# An antibody Fv against a DUF3567 family protein

The target was a DUF3567 family protein from Betaproteobacteria.

Target sequence: MNLVYVSPQYQVVEYAGERGGFELINRQLGVGTYLRGEMADKFRRSLSDVFQEEPTEELVDEFLGNFDELMRQPAVFH

Starting Fv, numbered sequentially along each chain: VH: QVQLQESGPGLVKPSETLSLTCAVSGHSIGTVDNWGWIRQPPGRGLEWIGSIFSREFAFTNPSLKSRATISVDTSKNQFSLKLNSVTAADTAVYYCARLISLSSKREYWGQGTLVTVSS VL: DIQLTQSPSFLSASVGDRVTIICRASQGILSSLAWYQQKPGKAPKLLIYAASSLQSGVPSRFSGSGSGTEFTLTISSLQPEDFATYYCQQYYVLPRTFGQGTKVEIK

Predicted complex (target, then binder):
């Protein structure tokens, strides 16, 4: 597992391997979601775009906020 | 100042595809904004059709049974809606919008465009 | 899908009245609820987000409260320009859904 991003509000963890993907966590609400397959591929590309030019914490948190409507499971990945 | 403007045919025949484009000015469509389509049948309530962000994350209302496709053309700074196999029930005013989220508090709407489905 | 039910569906009130509109969600949505005002022929206008936060440029006579499953929009002193239809909308989980609307008429 690889910690990709952390802020007071969000955490992103990448997992490698054939069934790998991204765990997205809303730290303040204690909920999250897991992106795999095509969704994980899209997320990786989008995250790379956000990180291309020294992003602020505000910019990254705004991007991750679009996924809040998907973060409805207890944050209990490992 | 961000402005959104819908465009497309106002009349579409049954069984054909409804196609709309939202032109965005005053802001580049990027990876953090949530762009949505909402419709309102005449004299009726509002229905969320779907949203797209980061050019590739598109979500549509299951009530439309996969008939809706939302896409972005960053070179033209536009996003679009295609709705297949339309019927009279798809007659509505269609709005494009930049939508709020938990971390984005600014919302912008186009003025809306009436699309009538009729023979 | 989360169903939002507004009450009343229609009301008639005088200028200066205190008006209260209720939105009930079919399941808990925390505070991820917005209120919109729509005048005839116009796009909806966001009034309140996060259940109780007033959008920039919206008069302070508008206020929102509630969390979980029951939410209230209040207009403390109704003005002639407040004749409109009001919608609640949840953005807690996809698909986003709207209430059926409350039409407010000024006597």
């Amino acid at each position: 597992m690889n910690l990709v991003y952390v802020s007071p509000q969000y955490q992103v963890v990448e997992y490698a391997g054939e069934r790998g993907g991204f765990e997205l966590i809303n730290r303040q609400l204690g909920v999250g979601t897991y992106l795999r397959g095509e969704m994980a591929d899209k997320f990786r590309r989008s995250l790379s775009d956000v990180f291309q030019e020294e992003p602020t914490e505000e910019l990254v948190d705004e991007f991750l906020g679009n996924f809040d409507e998907l973060m409805r499971q207890p944050a209990v990945f490992h | 100042q961000v402005q959104l403007q819908e465009s497309g045919p106002g009349l579409v025949k049954p069984s054909e595809t409804l196609s709309l484009t939202c032109a965005v000015s005053g802001h580049s469509i990027g990876t953090v904004d949530n762009w949505g389509w909402i419709r309102q049948p005449p004299g009726r309530g509002l229905e969320w059709i779907g949203s797209i962000f980061s050019r590739e994350f598109a979500f549509t209302n299951p009530s439309l049974k996969s008939r809706a496709t939302i896409s972005v053309d960053t070179s033209k700074n536009q996003f679009s809606l295609k709705l297949n196999s339309v019927t009279a029930a798809d007659t509505a005013v269609y709005y494009c919008a930049r939508l709020i989220s938990l971390s984005s508090k600014r919302e912008y709407w186009g003025q809306g465009t009436l699309v009538t489905v009729s023979s | 899908d989360i169903q939002l039910t507004q009450s009343p569906s229609f009301l008639s009130a005088s200028v200066g009245d205190r008006v209260t509109i209720i939105c009930r969600a079919s399941q808990g949505i925390l505070s991820s609820l917005a209120w919109y005002q729509q005048k005839p022929g116009k796009a909806p206008k966001l009034l309140i987000y996060a259940a109780s936060s007033l959008q920039s440029g919206v008069p302070s006579r508008f206020s929102g409260s509630g969390s979980g499953t029951e939410f209230t929009l209040t207009i403390s002193s109704l003005q002639p320009e407040d004749f409109a239809t009001y919608y609640c909308q949840q953005y807690y989980v996809l698909p986003r859904t709207f209430g059926q609307g409350t039409k407010v008429e000024i006597k």

The structures were computed rather than measured, so every effect on binding should be read as a prediction.

## The heavy-chain loops and the CDR-L3 edge

The first mutant, heavy-chain V32Y with S101Q, ranked about level with the starting design. In CDR-H1, Tyr32 kept the valine's contacts with target Leu59, Glu62, Phe63 and Asn66, while reaching Val50 and hydrogen-bonding to Glu53. In CDR-H3, Gln101 formed hydrogen bonds with target Asn66. The added contacts did not explain the flat result, and the starting sequence remained the working design.

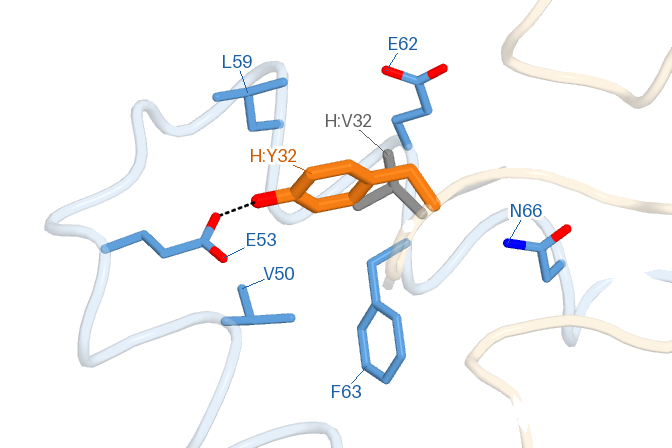
Heavy-chain V32Y near target Val50, Glu53, Glu62 and Phe63, with the old side chain gray, the new one orange and target residues blue. Dashes in these pictures mark polar contacts in a single prediction; a bond that most other predictions lack is treated as absent in the text.

Heavy-chain R55K and F57L, both in CDR-H2, left predicted affinity essentially unchanged. Lys55 lost the arginine's salt bridge to target Asp49. Leu57 still lay against target Lys42, Phe43 and Phe67 but no longer reached Met39. A new hydrogen bond from heavy-chain Ser54 to target Ser46 may have helped offset these losses. Neither mutation was kept.

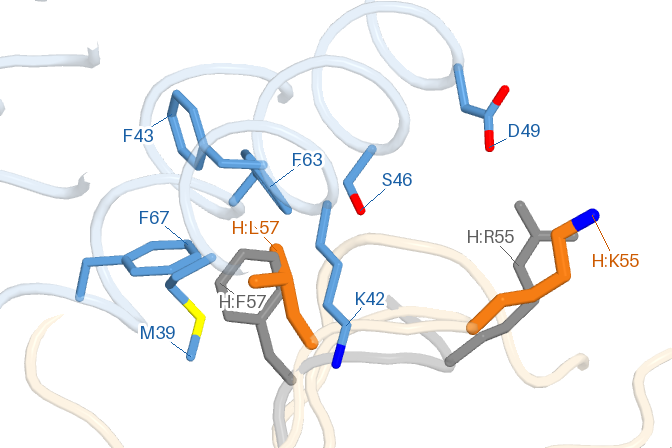
Heavy-chain F57L and R55K with target Met39, Phe43, Asp49 and Phe67.

With heavy-chain F53E and light-chain L94F, the modelled interaction got weaker. Phe53, in CDR-H2, had rested on target Asn66 and Phe67. Glutamate gave up the Phe67 contact and put a negative charge near target Glu69, a likely repulsion. In CDR-L3, Phe94 added target Leu70 to the leucine's contact with Glu69, but the pair was dropped.

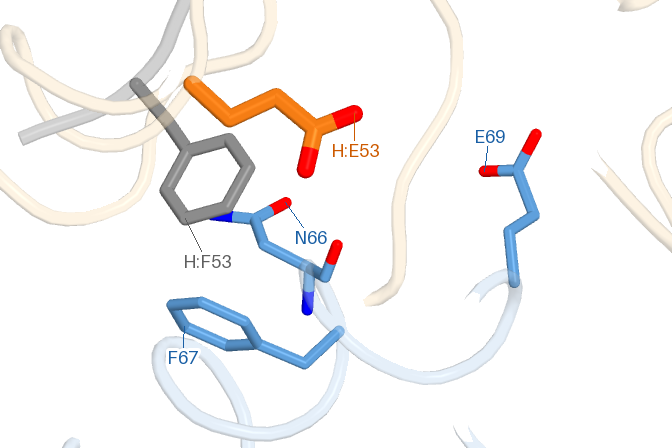
Heavy-chain F53E beside target Asn66, Phe67 and Glu69.

Light-chain Y92F and R96Y, both in CDR-L3, were strongly disfavored by the calculation. Tyr92 had lain against target Arg72 and hydrogen-bonded to it through the backbone, while Arg96 had formed a salt bridge with target Glu69. The mutant could not be placed reliably on the target, so its new contacts and each mutation's share of the loss were unknown.

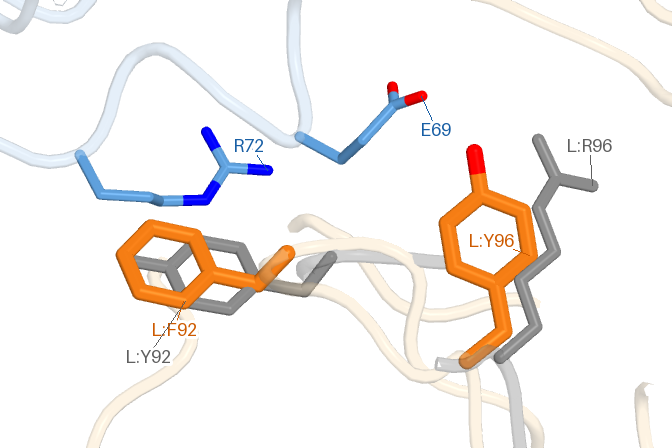
Light-chain Y92F and R96Y with target Glu69 and Arg72.

## CDR-H1 and CDR-H2 along the target helices

Heavy-chain T31I with N34K ranked higher. Both original CDR-H1 residues had only grazed the target. Ile31 settled against target Ser46, Val50 and Phe63, a largely nonpolar patch suited to a branched hydrocarbon. Lys34 reached far enough to form a salt bridge with target Glu69 and a hydrogen bond to the Asn66 backbone. Either could have supplied the gain, and the pair entered the working design.

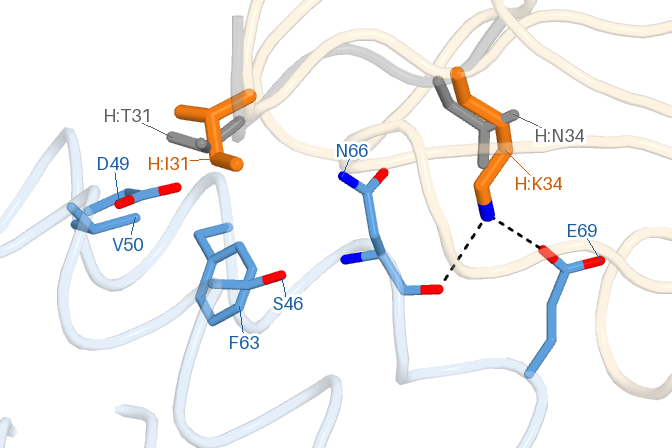
Heavy-chain T31I and N34K with target Ser46, Val50, Phe63, Asn66 and Glu69.

Predicted affinity was far lower for heavy-chain F53K with F57H, which yielded no dependable model of the complex. Both phenylalanines had touched target Phe67, and Phe57 had also covered Met39, Lys42 and Phe43. Charged and polar replacements were probably a poor match for this hydrophobic surface, and both were discarded.

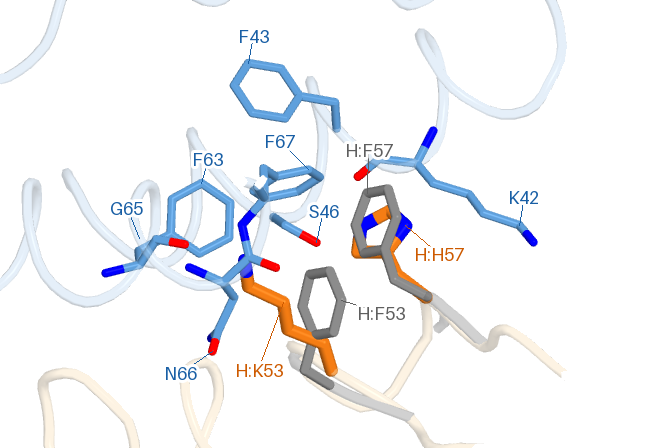
Heavy-chain F57H and F53K, laid onto the earlier design's pose, near target Phe43, Asn66 and Phe67.

The mutant carrying heavy-chain V32L and E56P was expected to be a weaker binder. Leu32 retained the valine's contacts and added target Leu59. Pro56, in CDR-H2, still touched target Lys42 but lost the backbone hydrogen bond to it and the salt bridge to Arg45. Those polar losses seemed the likelier cause, and the working design stood.

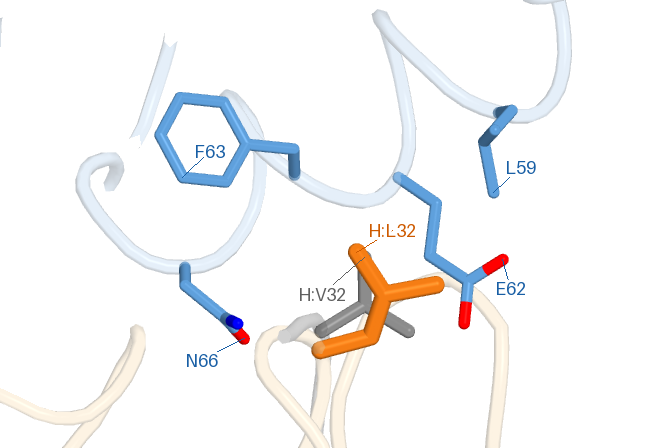
Heavy-chain V32L among target Leu59, Glu62, Phe63 and Asn66.

## CDR-L3 and the heavy-chain contacts around it

Heavy-chain R55K combined with light-chain L94F was favored by the calculation. Arg55 had by now only brushed target Asp49, so little was lost when lysine made no lasting contact. The larger Phe94 ring spanned target Glu69 and Leu70. Heavy-chain Ser54 also gained a hydrogen bond to target Asn66, while heavy-chain Lys34 lost its own. Both mutations were carried forward. Their different fortunes with earlier partners showed how a pair can mask an individual effect.

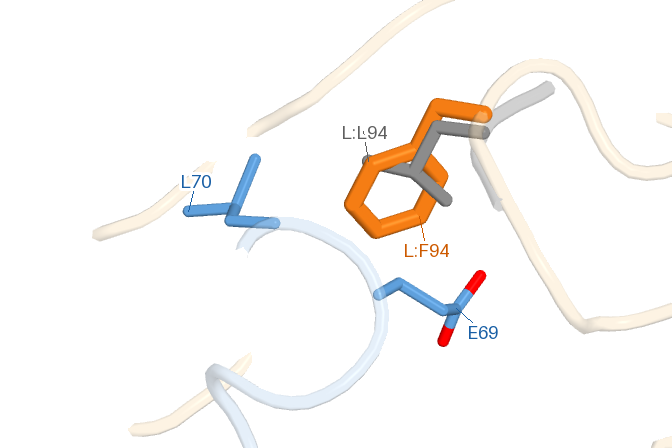
Light-chain L94F next to target Glu69 and Leu70.

Light-chain Y92T with R96K ranked far lower. The short threonine lost the tyrosine's packing and backbone hydrogen bond with target Arg72. Lys96 touched target Glu69 but made no salt bridge, so preserving the charge did not preserve the interaction. With both CDR-L3 contacts altered, the loss could not be assigned to one, and neither mutation was retained.

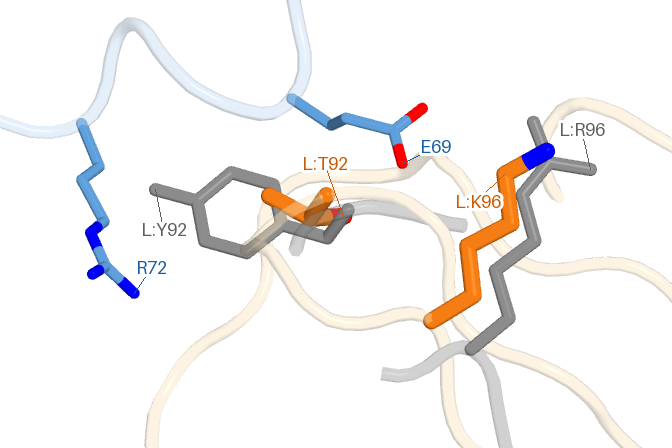
Light-chain Y92T and R96K facing target Glu69 and Arg72.

Heavy-chain D33L and light-chain S32T weakened the modelled interaction and were set aside. Leu33, in CDR-H1, was as peripheral as the aspartate, and Thr32, in CDR-L1, lost the serine's faint contact with target Arg72. The effect may have been indirect: heavy-chain Ile31 and Ser54 both came away from target Phe63, and Ser54 lost its hydrogen bond to Asn66.

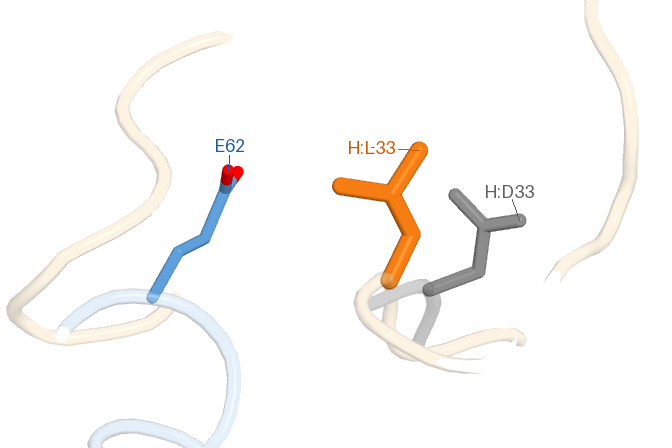
Heavy-chain D33L near target Glu62.

Predicted affinity was lower with heavy-chain F53V and F59Y. Valine still touched target Asn66 but fell short of Phe67, whereas Tyr59, in CDR-H2, matched the phenylalanine's contacts with target Met39 and Leu70. The missing aromatic contact was the more evident explanation, although a cost from the added hydroxyl could not be excluded. Both phenylalanines stayed.

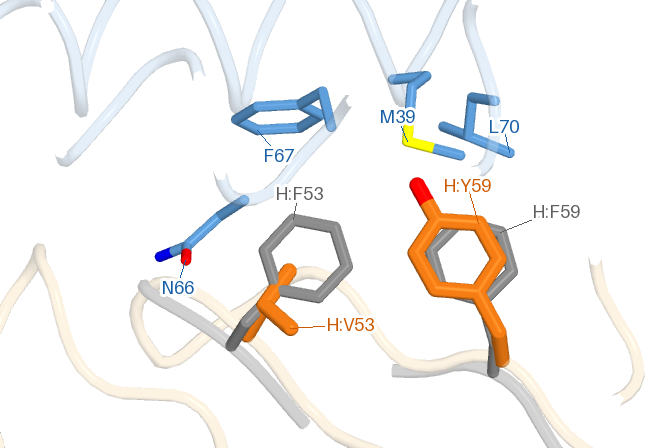
Heavy-chain F59Y and F53V with target Met39, Asn66, Phe67 and Leu70.

The calculation disfavored heavy-chain S103G with light-chain F94V. Ser103, in CDR-H3, had leaned on target Glu62, which glycine scarcely touched. Val94 kept target Glu69 but lost Leu70, and the hydrogen bond from heavy-chain Ser54 to target Asn66 disappeared. Both smaller residues covered less surface, plausibly loosening the fit, and neither was adopted.

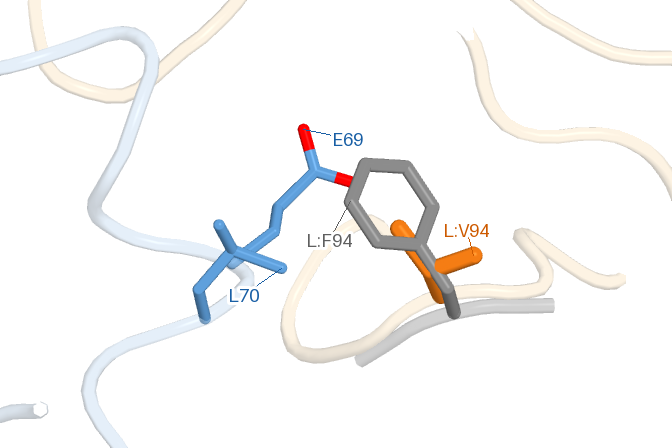
Light-chain F94V beside target Glu69 and Leu70.

## Around target Phe63, Asn66 and Glu69

Heavy-chain V32R with F53K was expected to be a much weaker binder. Arg32 formed a salt bridge with target Glu62, and Lys53 formed one with Glu69. However, Arg32 lacked the valine's backbone hydrogen bond to target Asn66, Lys53 lost Phe67, and heavy-chain Ile31 left target Val50 and Phe63. The new charge pairs apparently could not repay these losses, and the mutant was dropped.

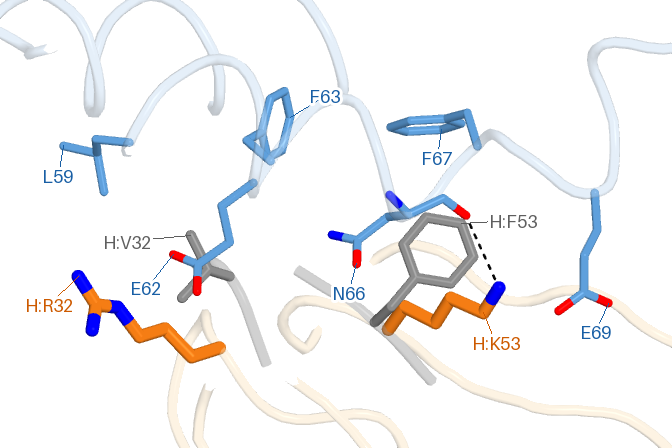
Heavy-chain V32R and F53K with target Glu62, Phe63, Asn66, Phe67 and Glu69.

Heavy-chain S54I and light-chain Y92R together ranked lower. Ile54 spread over target Phe63, Asn66 and Phe67 but could not make the serine's hydrogen bond to Asn66. Arg92 left target Arg72, perhaps repelled by its like charge, and bonded to the backbone of Asp68 and Met71. The exchange appeared unprofitable and was not kept.

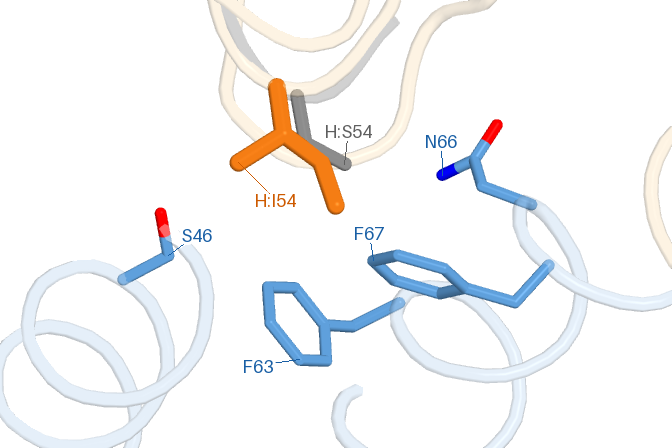
Heavy-chain S54I among target Ser46, Phe63, Asn66 and Phe67.

For heavy-chain K34R with light-chain F94L, the modelled interaction was weaker. Arg34 preserved the salt bridge to target Glu69 and traded packing on Asn66 for a hydrogen bond to its backbone. Leu94 lost target Leu70, and heavy-chain Ser54 again lost its bond to target Asn66. This was consistent with a benefit from Phe94 without isolating it, and the working design was unchanged.

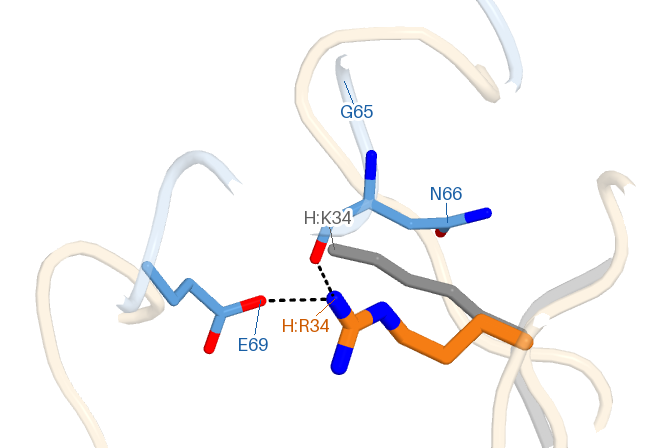
Heavy-chain K34R near target Gly65, Asn66 and Glu69.

Heavy-chain S103A and light-chain R96H raised predicted affinity and joined the working design. Ala103 kept the contact with target Glu62, suggesting that the hydroxyl was dispensable. His96 replaced the salt bridge to target Glu69 with a hydrogen bond and close packing. Because heavy-chain Lys34 already paired with that glutamate, a compact hydrogen-bonding ring may have sufficed, though the gain could have come from either mutation.

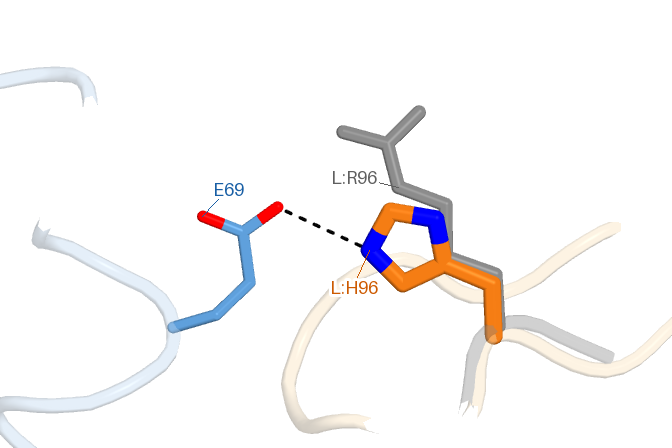
Light-chain R96H beside target Glu69.

Heavy-chain D33E with light-chain F94V was heavily disfavored by the calculation and left behind. Glu33, like the aspartate, only skimmed target Asn66, and Val94 again failed to reach target Leu70. Heavy-chain Ser54 lost its contacts with target Phe63 and Asn66. These changes suggested a poorer fit but did not fully explain so large a drop.

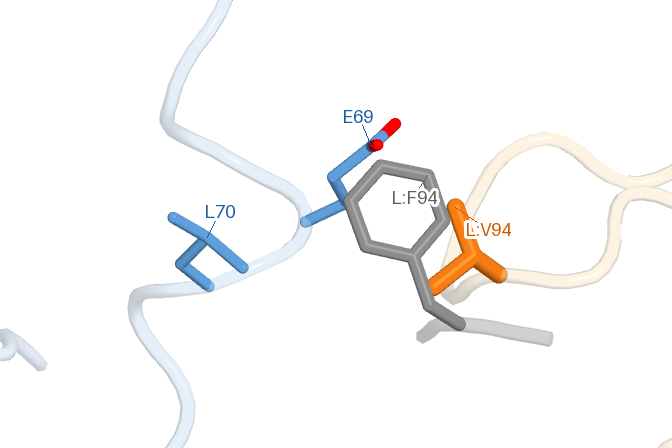
Light-chain F94V with target Glu69 and Leu70.

Predicted affinity fell sharply with heavy-chain S54M and light-chain F94W, and neither was kept. Met54 touched target Ser46 and Phe63 but gave up the hydrogen bond to Asn66. Heavy-chain Ile31 lost those same Ser46 and Phe63 contacts, as though the methionine had crowded it out. Trp94 reached the same target residues as phenylalanine, so its extra bulk added no new partner.

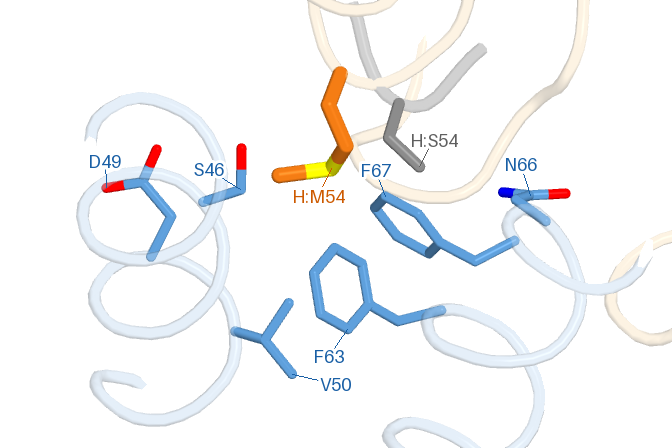
Heavy-chain S54M with target Ser46, Val50, Phe63 and Asn66.

## The assembled interface

The best design carried heavy-chain T31I, N34K, R55K and S103A with light-chain L94F and R96H. It ranked far higher than the start, and its interface was predicted with confidence.

Final sequence: VH: QVQLQESGPGLVKPSETLSLTCAVSGHSIGIVDKWGWIRQPPGRGLEWIGSIFSKEFAFTNPSLKSRATISVDTSKNQFSLKLNSVTAADTAVYYCARLISLASKREYWGQGTLVTVSS VL: DIQLTQSPSFLSASVGDRVTIICRASQGILSSLAWYQQKPGKAPKLLIYAASSLQSGVPSRFSGSGSGTEFTLTISSLQPEDFATYYCQQYYVFPHTFGQGTKVEIK

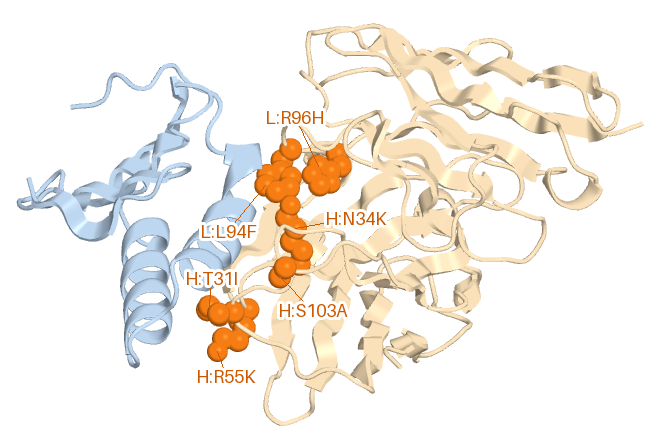
The final complex, with the target pale blue, the binder pale orange and side chains that differ from the start as orange spheres.

Against this target, the predictions favored hydrophobic coverage of the helices. Heavy-chain Ile31 covered target Val50 and Phe63, heavy-chain Phe53 and Phe57 shared target Phe67, and heavy-chain Phe59 and light-chain Phe94 shared target Leu70. Leucine appeared tolerable at heavy-chain position 57.

They also favored well-placed polar partners: heavy-chain Lys34 and light-chain His96 for target Glu69, a small hydrogen-bonding serine at heavy-chain position 54 for target Asn66, and heavy-chain Glu56 for target Lys42 and Arg45. Light-chain Tyr92 suited target Arg72, while compact heavy-chain Val32 and Ala103 suited target Glu62.

Since mutations came in pairs, individual preferences remained inferences. The predictions argued against charged or small residues at heavy-chain position 53, bulky ones at 54 and proline at 56. In the light chain, they disfavored replacing Tyr92 or exchanging Phe94 for smaller or larger residues. Extra salt bridges were not favored when they came at the expense of hydrophobic packing.